# A nanobody against the protein component of ribonuclease P

A tryptophan on a strand of the target marks this site, with a proline nearby, an acidic loop to one side and basic residues to the other. The target is the protein component of ribonuclease P from Chloroflexota, possibly a single domain of it, and the binder is a nanobody (VHH).

Target sequence: MHKKHRLRANADIERLRREGRSQAHPLLVILMLPNDREISRFGFAVGRRIGNAARRNQIKRRMREAVRHRLARQEVSSGWDVLLIARRPIAEASYQQVDEAIGLLLRRAKLVNEGLL

Starting nanobody: QVQLVESGGGLVQAGGSLRLSCTASGRTFSIKTMAWFRQAPGKERDRVSAIYLGLGMTWYHDSVKGRFTISRDNAKNTVYLQMNSLKPEDTAVYYCAASLRRGGVRVSNFDYWGQGTQVTVSS

Backbone model:
Amino acid sequence: MHKKHRLRANADIERLRREGRSQAHPLLVILMLPNDREISRFGFAVGRRIGNAARRNQIKRRMREAVRHRLARQEVSSGWDVLLIARRPIAEASYQQVDEAIGLLLRRAKLVNEGLL
Amino acid sequence: QVQLVESGGGLVQAGGSLRLSCTASGRTFSIKTMAWFRQAPGKERDRVSAIYLGLGMTWYHDSVKGRFTISRDNAKNTVYLQMNSLKPEDTAVYYCAASLRRGGVRVSNFDYWGQGTQVTVSS
Repeated sequence: MHKKHRLRANADIERLRREGRSQAHPLLVILMLPNDREISRFGFAVGRRIGNAARRNQIKRRMREAVRHRLARQEVSSGWDVLLIARRPIAEASYQQVDEAIGLLLRRAKLVNEGLL
Repeated sequence: QVQLVESGGGLVQAGGSLRLSCTASGRTFSIKTMAWFRQAPGKERDRVSAIYLGLGMTWYHDSVKGRFTISRDNAKNTVYLQMNSLKPEDTAVYYCAASLRRGGVRVSNFDYWGQGTQVTVSS
């Protein structure tokens, strides 16, 4: 559970869509902006073209879980607002493929903690 | 073990321009983020702009967007703040700050600070 890590406000999501830096993967895209908080926040978008409501909710749940376990292990840098946007191929992806895609995107965006010395 | 030295402050009339510089020395390869903050008399230190080194990403407070530009000269370990169309409300001590992390733009996320340079914008 990561309620404090949820990006909920429409204004914040709209700013992210307008101004966010993107990183793309065949399964999904991330948009990112720095925030003024102590923690990172995450939003998830699955468009109607991806599938029916049940399928979209399943995909959204998988993306949340992939982010949740990384937050629990303190692998993600703090102070970022991030929107994960599903692309059509995600509908045919396994959980493991979704999880690996998110891990790769976070590393490419340099949002992974590198450890403190 | 990072030292920051600001320069370029001064007195300027409203509508004018100034360019602030911040030169980093010491263990500069560890720096992940550099930022400008400002503190007006009687107010708290407030964020102005940031540059995320290695990401090619910049951030601006809404009050300075379109007027201020943050940039970096990698060869000189120097970050600049070009301030155009200055207003009396921009009057403050400007501080350069550096962080070893890529975090949000907050005072608490910055480990190293310069001594500050005064910018005064007259009517």

All structures and outcomes here are computed predictions, and none has been checked by experiment. Numbering runs sequentially along each chain and follows no antibody scheme.

The tryptophan is the target's Trp80. In the starting model, the binder's CDR2 residues Tyr52, Leu55 and Met57 rest against it, while Tyr52, Met57 and Trp59 cover the target's Pro34. The binder's CDR3 runs past the target's Lys110 and along the loop from Asn35 to Glu38. From the framework, Arg47 and Lys65 form salt bridges with the target's Asp36 and Glu19, respectively. Each trial modifies the best design so far and is compared with it.

## The surroundings of Trp80 and Arg21

Trial 1 changes the binder's Arg102 to Lys, in CDR3, and the result is a large predicted loss. Arg102 hydrogen-bonds through its backbone to the target's Trp80 and lies against the target's Lys110, despite their like charges. With lysine, the nanobody cannot be placed reliably on the target. Since the charge is preserved, arginine's reach or flat guanidinium group may be what counts.

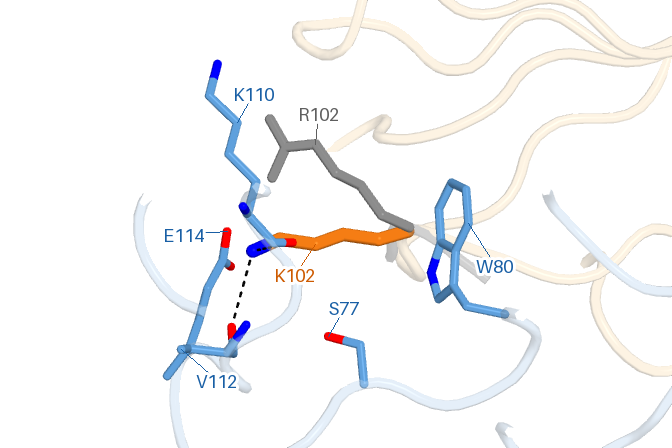
Arg102 to Lys near the target's Ser77, Trp80 and Lys110, with the old side chain in gray, the new one in orange and target residues in blue. The close-ups each come from a single predicted structure, whose polar contacts are dashed; only those that persist from model to model count as bonds in the text.

In trial 2, Leu55 to Gly in CDR2 leaves the prediction essentially unchanged. Leucine touches the target's Arg21, Trp80 and Lys110 and makes a backbone hydrogen bond to Arg21, whereas glycine only grazes Lys110. A new bond from the backbone of the binder's Gly54 to Lys110, and packing of its Val105 on the target's Pro34, may compensate. Leu55 stays.

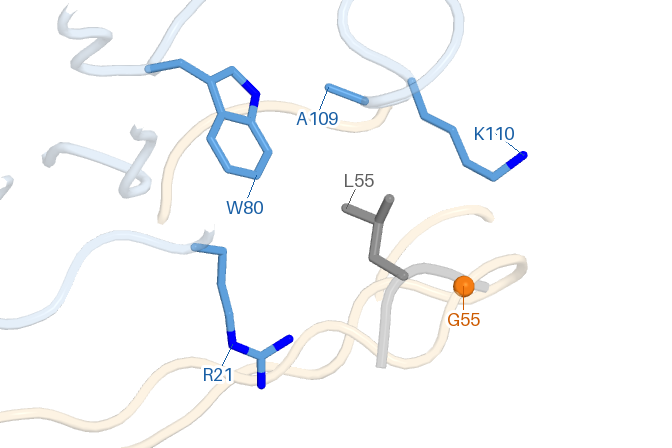
Leu55 to Gly, with the target's Arg21, Trp80, Ala109 and Lys110.

Trial 3 takes the neighboring Gly56 to Asp, with no appreciable predicted effect. A carboxylate could complement the target's Arg21, but aspartate, like glycine, only brushes it and forms no salt bridge. The substitution is not kept.

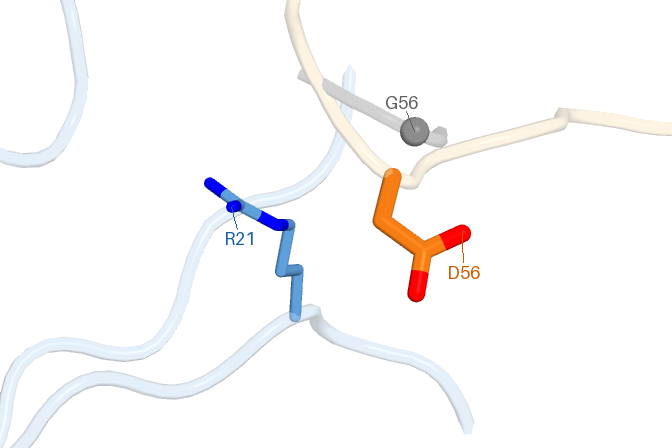
Gly56 to Asp beside the target's Arg21.

## The acidic loop and the Ser78 loop

Trial 4 combines Tyr52 to Trp in CDR2 with Arg106 to Lys in CDR3, and the prediction comes out level. Tryptophan covers the target's Pro34 and Trp80 as tyrosine does. Lysine still lies along the target's Asp36, Arg37 and Glu38, but lacks arginine's salt bridge to Glu38 and hydrogen bond to the Asp36 backbone. The binder's Ser108 gains a bond to Glu38, perhaps offsetting this. The starting design remains the best so far.

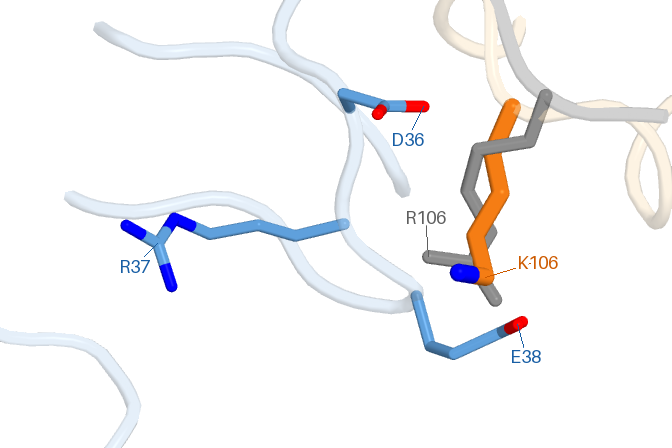
Arg106 to Lys against the target's Asp36, Arg37 and Glu38.

Trial 5, Asn109 to Arg in CDR3, gives a predicted gain. Asparagine has no consistent contact, while the longer arginine hydrogen-bonds to both the side chain and backbone of the target's Ser78. The binder's Gly104 also forms a backbone-to-backbone bond with the target's Gly79, and its Ser108 bonds to the target's Glu38. These additions appear to outweigh the lost bond from the binder's Arg102 to Trp80 and the lost salt bridge from its Asp62 to the target's Arg15. Arg109 is carried forward.

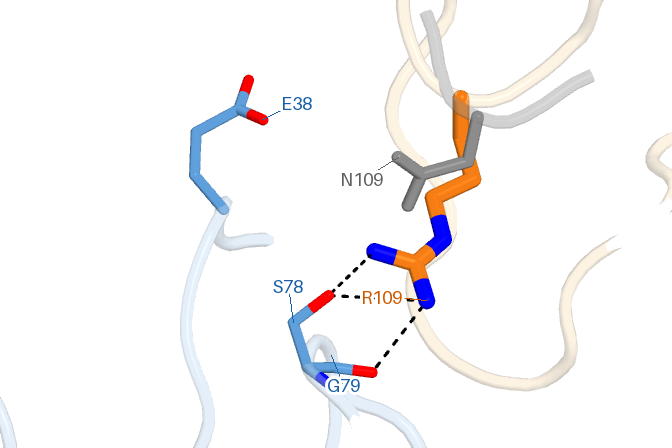
Asn109 to Arg, with the target's Glu38, Ser78 and Gly79.

## The Lys110 edge and the CDR3 backbone

Leu55 to Phe and Arg106 to Met together make up trial 6, and the predicted loss is large. No dependable complex emerges. Phenylalanine adds bulk where leucine meets the target's Trp80 and Lys110, and methionine can reproduce neither arginine's salt bridge with the target's Glu38 nor its bond to the Asp36 backbone. Removing a positive charge from beside an acidic loop is a plausible cause, but the substitutions are not tested separately.

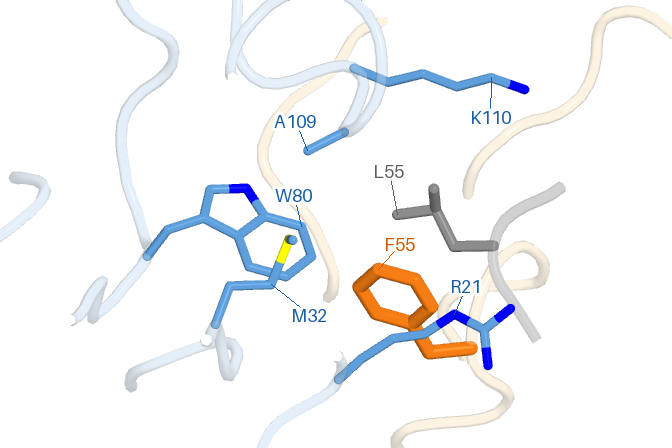
Leu55 to Phe among the target's Arg21, Met32, Trp80, Ala109 and Lys110.

With Gly104 to Leu, trial 7 produces a large predicted loss. This CDR3 glycine bonds backbone to backbone with the target's Gly79, and the leucine variant has no trustworthy docked arrangement. So close an approach may leave no room for a side chain, or the loop may need a conformation that only glycine adopts easily.

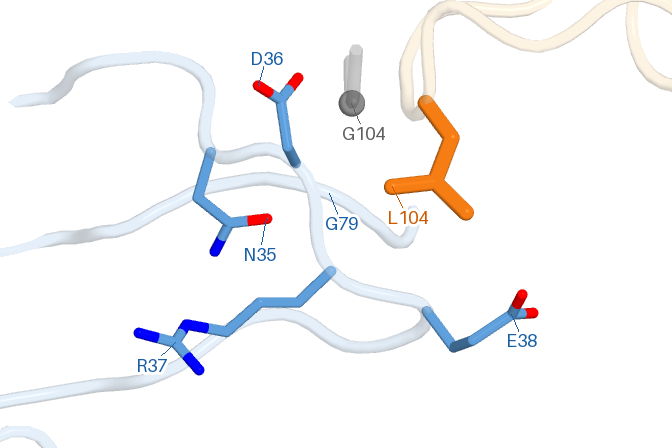
Gly104 to Leu, with the target's Gly79 and the loop from Asn35 to Glu38.

Trial 8 pairs Leu55 to Tyr with Val105 to Thr, for neither a predicted gain nor a loss. Tyrosine keeps leucine's contacts, reaches the target's Met32 and hydrogen-bonds to the Lys110 backbone. Threonine keeps valine's backbone bond with the target's Asn35, adds another bond to that backbone and packs on Pro34 instead of Asp36. The new polar bonds may merely repay the cost of displacing water, and neither substitution is kept. That a ring fits at position 55 casts further suspicion on Met106 in trial 6.

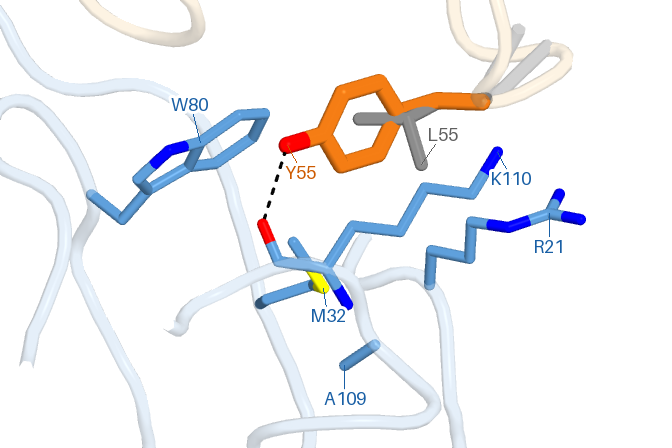
Leu55 to Tyr, with the target's Arg21, Met32, Trp80 and Lys110.

Trial 9 changes Arg101 to Gln and Gly103 to Pro, both in CDR3, and a large predicted loss follows. Arg101 has no lasting target contact and Gly103 only skims the target's Ser78, Gly79 and Trp80, so direct contacts do not explain why the variant lacks a reliable placement. Proline could distort the loop, or Arg101 could support it indirectly.

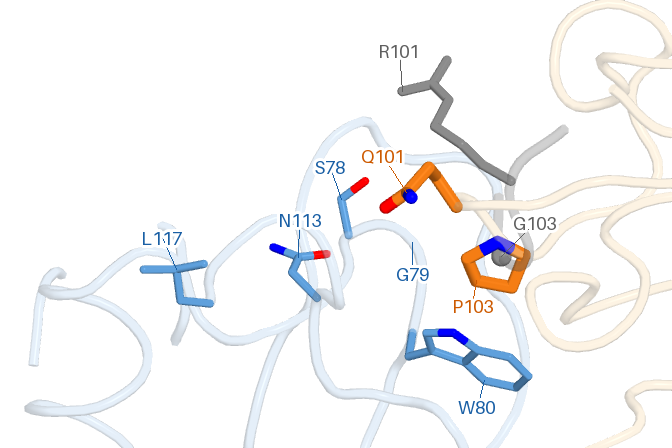
Gly103 to Pro and Arg101 to Gln, with the target's Ser78, Gly79, Trp80 and Asn113.

## The strand face and its rim

In trial 10, Met57 to Arg in CDR2 brings a large predicted loss. Methionine fits against the target's Arg21, Leu33 and Trp80, and with arginine the modelled complex becomes uncertain. The likely difficulty is a positive charge placed on a largely nonpolar patch, next to another arginine.

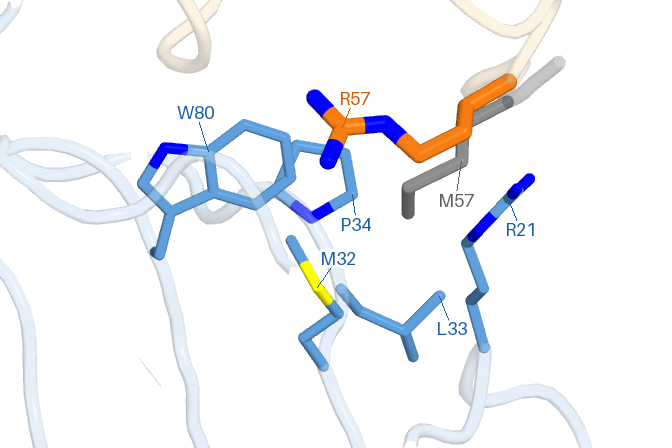
Met57 to Arg, with the variant laid onto the earlier design's pose, beside the target's Arg21, Leu33, Pro34 and Trp80.

Trial 11 joins Gly56 to Asp with Gly103 to Lys and yields a predicted gain. Asp56 again only brushes the target's Arg21. Lys103 extends glycine's light contact with the target's Ser78, Gly79 and Trp80 to Ser77 and Asn113. The binder's Leu55 shifts from Trp80 to the target's Ala109, its Asp62 regains the salt bridge with the target's Arg15, and its Gly104 and Ser108 lose their hydrogen bonds. These mixed changes offer no clear explanation. Asp56 alone made no difference in an earlier design, which points toward Lys103 without isolating it. Both are carried forward.

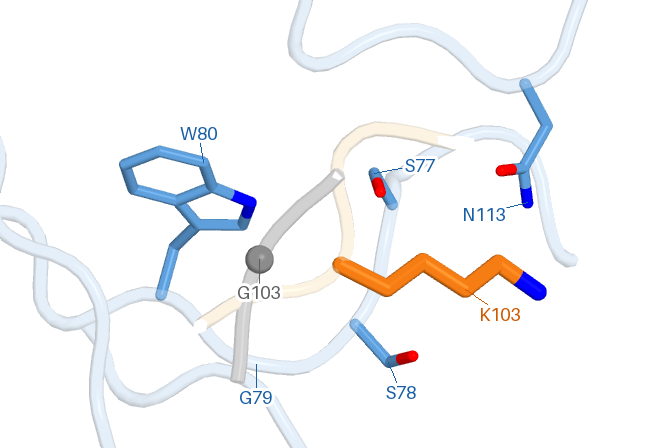
Gly103 to Lys near the target's Ser77, Ser78, Gly79, Trp80 and Asn113.

Met57 to Tyr, in trial 12, registers a predicted loss. Tyrosine still meets the target's Arg21 and Trp80 but touches Pro34 in place of Leu33. The binder's Leu55 leaves the target's Ala109, although its Gly104 gains a backbone bond with the target's Ser78. A rigid ring seems to follow this surface less well than flexible methionine, which is retained.

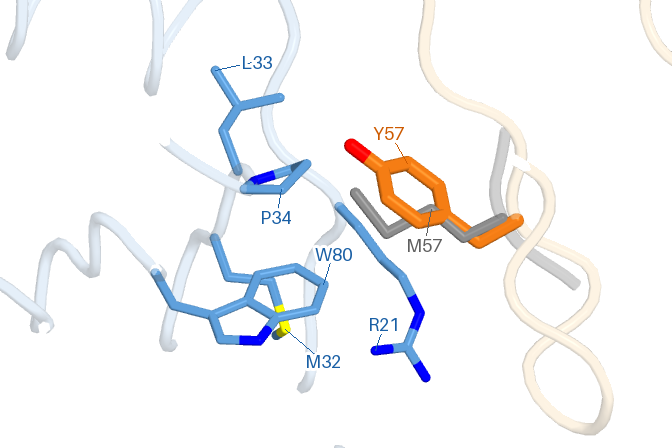
Met57 to Tyr against the target's Arg21, Leu33, Pro34 and Trp80.

For trial 13, Asp56 to Tyr, the outcome is a large predicted loss. Either side chain makes only glancing contact with the target's Arg21. The binder's Leu55 again leaves the target's Ala109, while its Gly104 and Arg106 gain backbone bonds, so the contacts do not account for a loss this size. Since glycine and aspartate are both tolerated, the ring's bulk may be unsuitable for this CDR2 position. Asp56 stays.

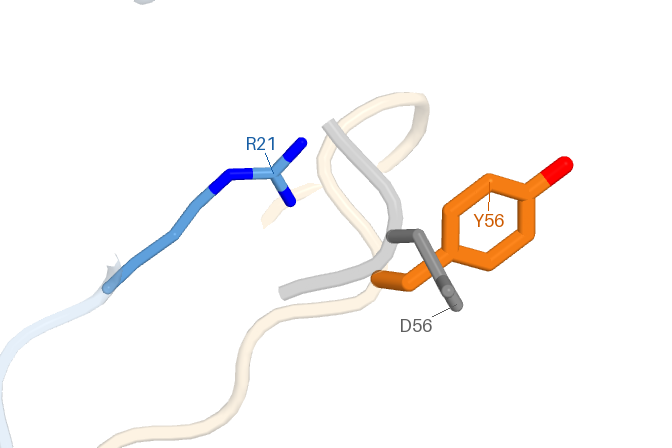
Asp56 to Tyr beside the target's Arg21.

## Between the target's loops and over Pro34

Trial 14 changes Gly104 to Ser, at a large predicted loss. Glycine now lies lightly against the target's Pro34, Asn35 and Ser78 to Trp80, and serine leaves the nanobody without a convincing placement. Small, polar serine fares as poorly as bulky, nonpolar leucine, suggesting that this position needs glycine's flexibility or its lack of a side chain.

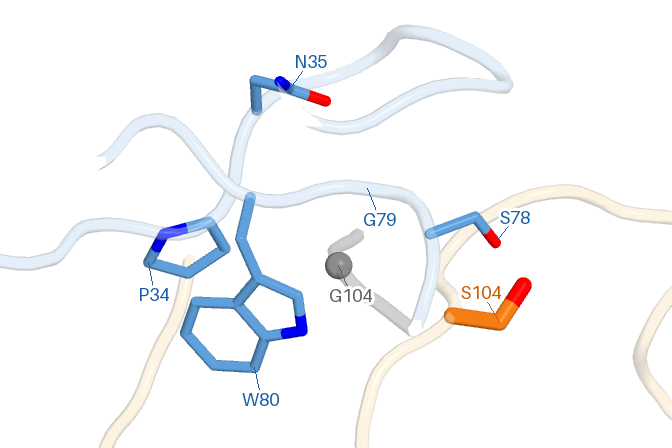
Gly104 to Ser, with the target's Pro34, Asn35, Ser78, Gly79 and Trp80.

Trial 15 couples Tyr52 to Trp with Arg109 to Glu, and the prediction shows a large loss. The complex can no longer be modelled with confidence. In the best design so far, Arg109 packs on the target's Glu38, bonds to its backbone and also bonds to Ser78. Glutamate would give up those hydrogen-bond donors and put a negative charge beside Glu38. Trp52 was tolerated in trial 4, making the charge reversal the likelier cause, though it is not tested alone.

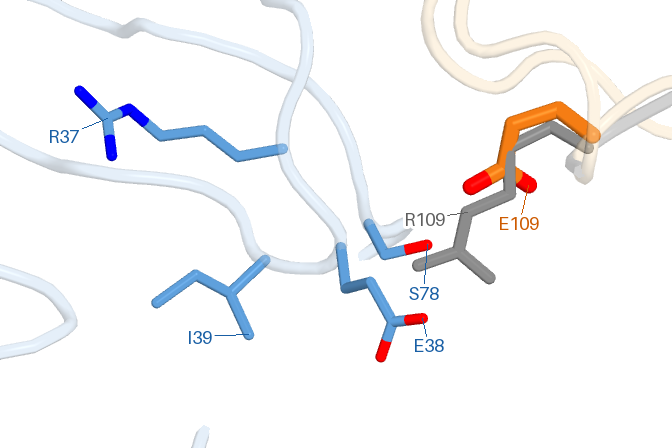
Arg109 to Glu near the target's Arg37, Glu38, Ile39 and Ser78.

In trial 16, Tyr52 to Phe delivers a predicted gain. Both rings pack on the target's Pro34 and Trp80, so the contacts do not reveal the reason. Tyrosine's hydroxyl has no hydrogen-bond partner on the target, and removing it may avoid burying an unsatisfied polar group. Phe52 is kept.

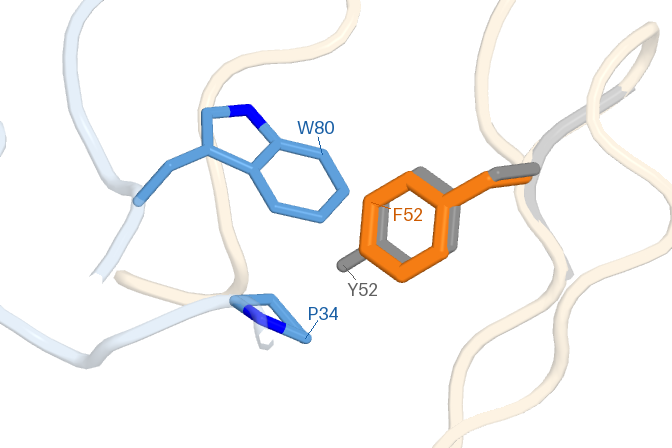
Tyr52 to Phe over the target's Pro34 and Trp80.

## The interface as a whole

The best design overall comes from trial 16 and carries Tyr52 to Phe, Gly56 to Asp, Gly103 to Lys and Asn109 to Arg. It shows a large predicted gain over the start, and its interface is modelled with confidence.

Final nanobody: QVQLVESGGGLVQAGGSLRLSCTASGRTFSIKTMAWFRQAPGKERDRVSAIFLGLDMTWYHDSVKGRFTISRDNAKNTVYLQMNSLKPEDTAVYYCAASLRRKGVRVSRFDYWGQGTQVTVSS

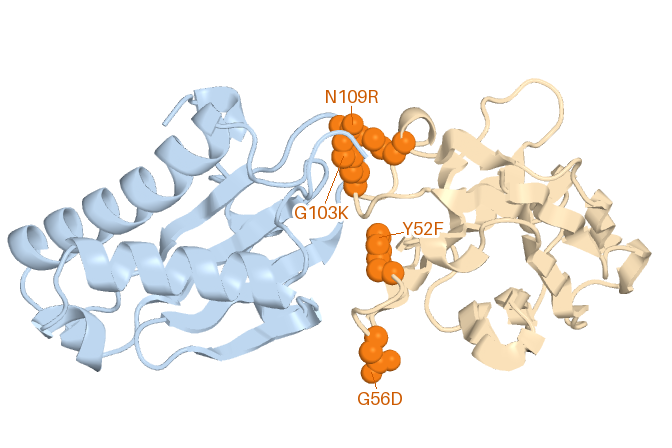
The final complex, with the target in pale blue, the binder in pale orange and side chains that differ from the start as orange spheres.

The predictions favor nonpolar cover for the target's Leu33, Pro34 and Trp80: phenylalanine at binder position 52 and flexible methionine at 57, alongside the unvaried Trp59. Position 55, by the target's Ala109 and Lys110, is more forgiving.

Around the target's Asp36 and Glu38, they favor positively charged hydrogen-bond donors. The binder's Arg106 pairs with Glu38, although lysine appears tolerable, and its Arg109 spans Glu38 and Ser78. The framework's Arg47 and Lys65 keep their salt bridges to the target's Asp36 and Glu19 but are never varied. Elsewhere in CDR3, the favored pattern is arginine at 102 against the target's Lys110, glycine at 104, and a backbone bond from 105 to the target's Asn35. Lys103 and Asp56 are favored as a pair.

The predictions argue against any side chain at binder position 104, lysine at 102, arginine or tyrosine at 57, and tyrosine at 56. On the weaker evidence of paired substitutions, they also disfavor proline at 103, an uncharged residue at 106 and an acidic one at 109.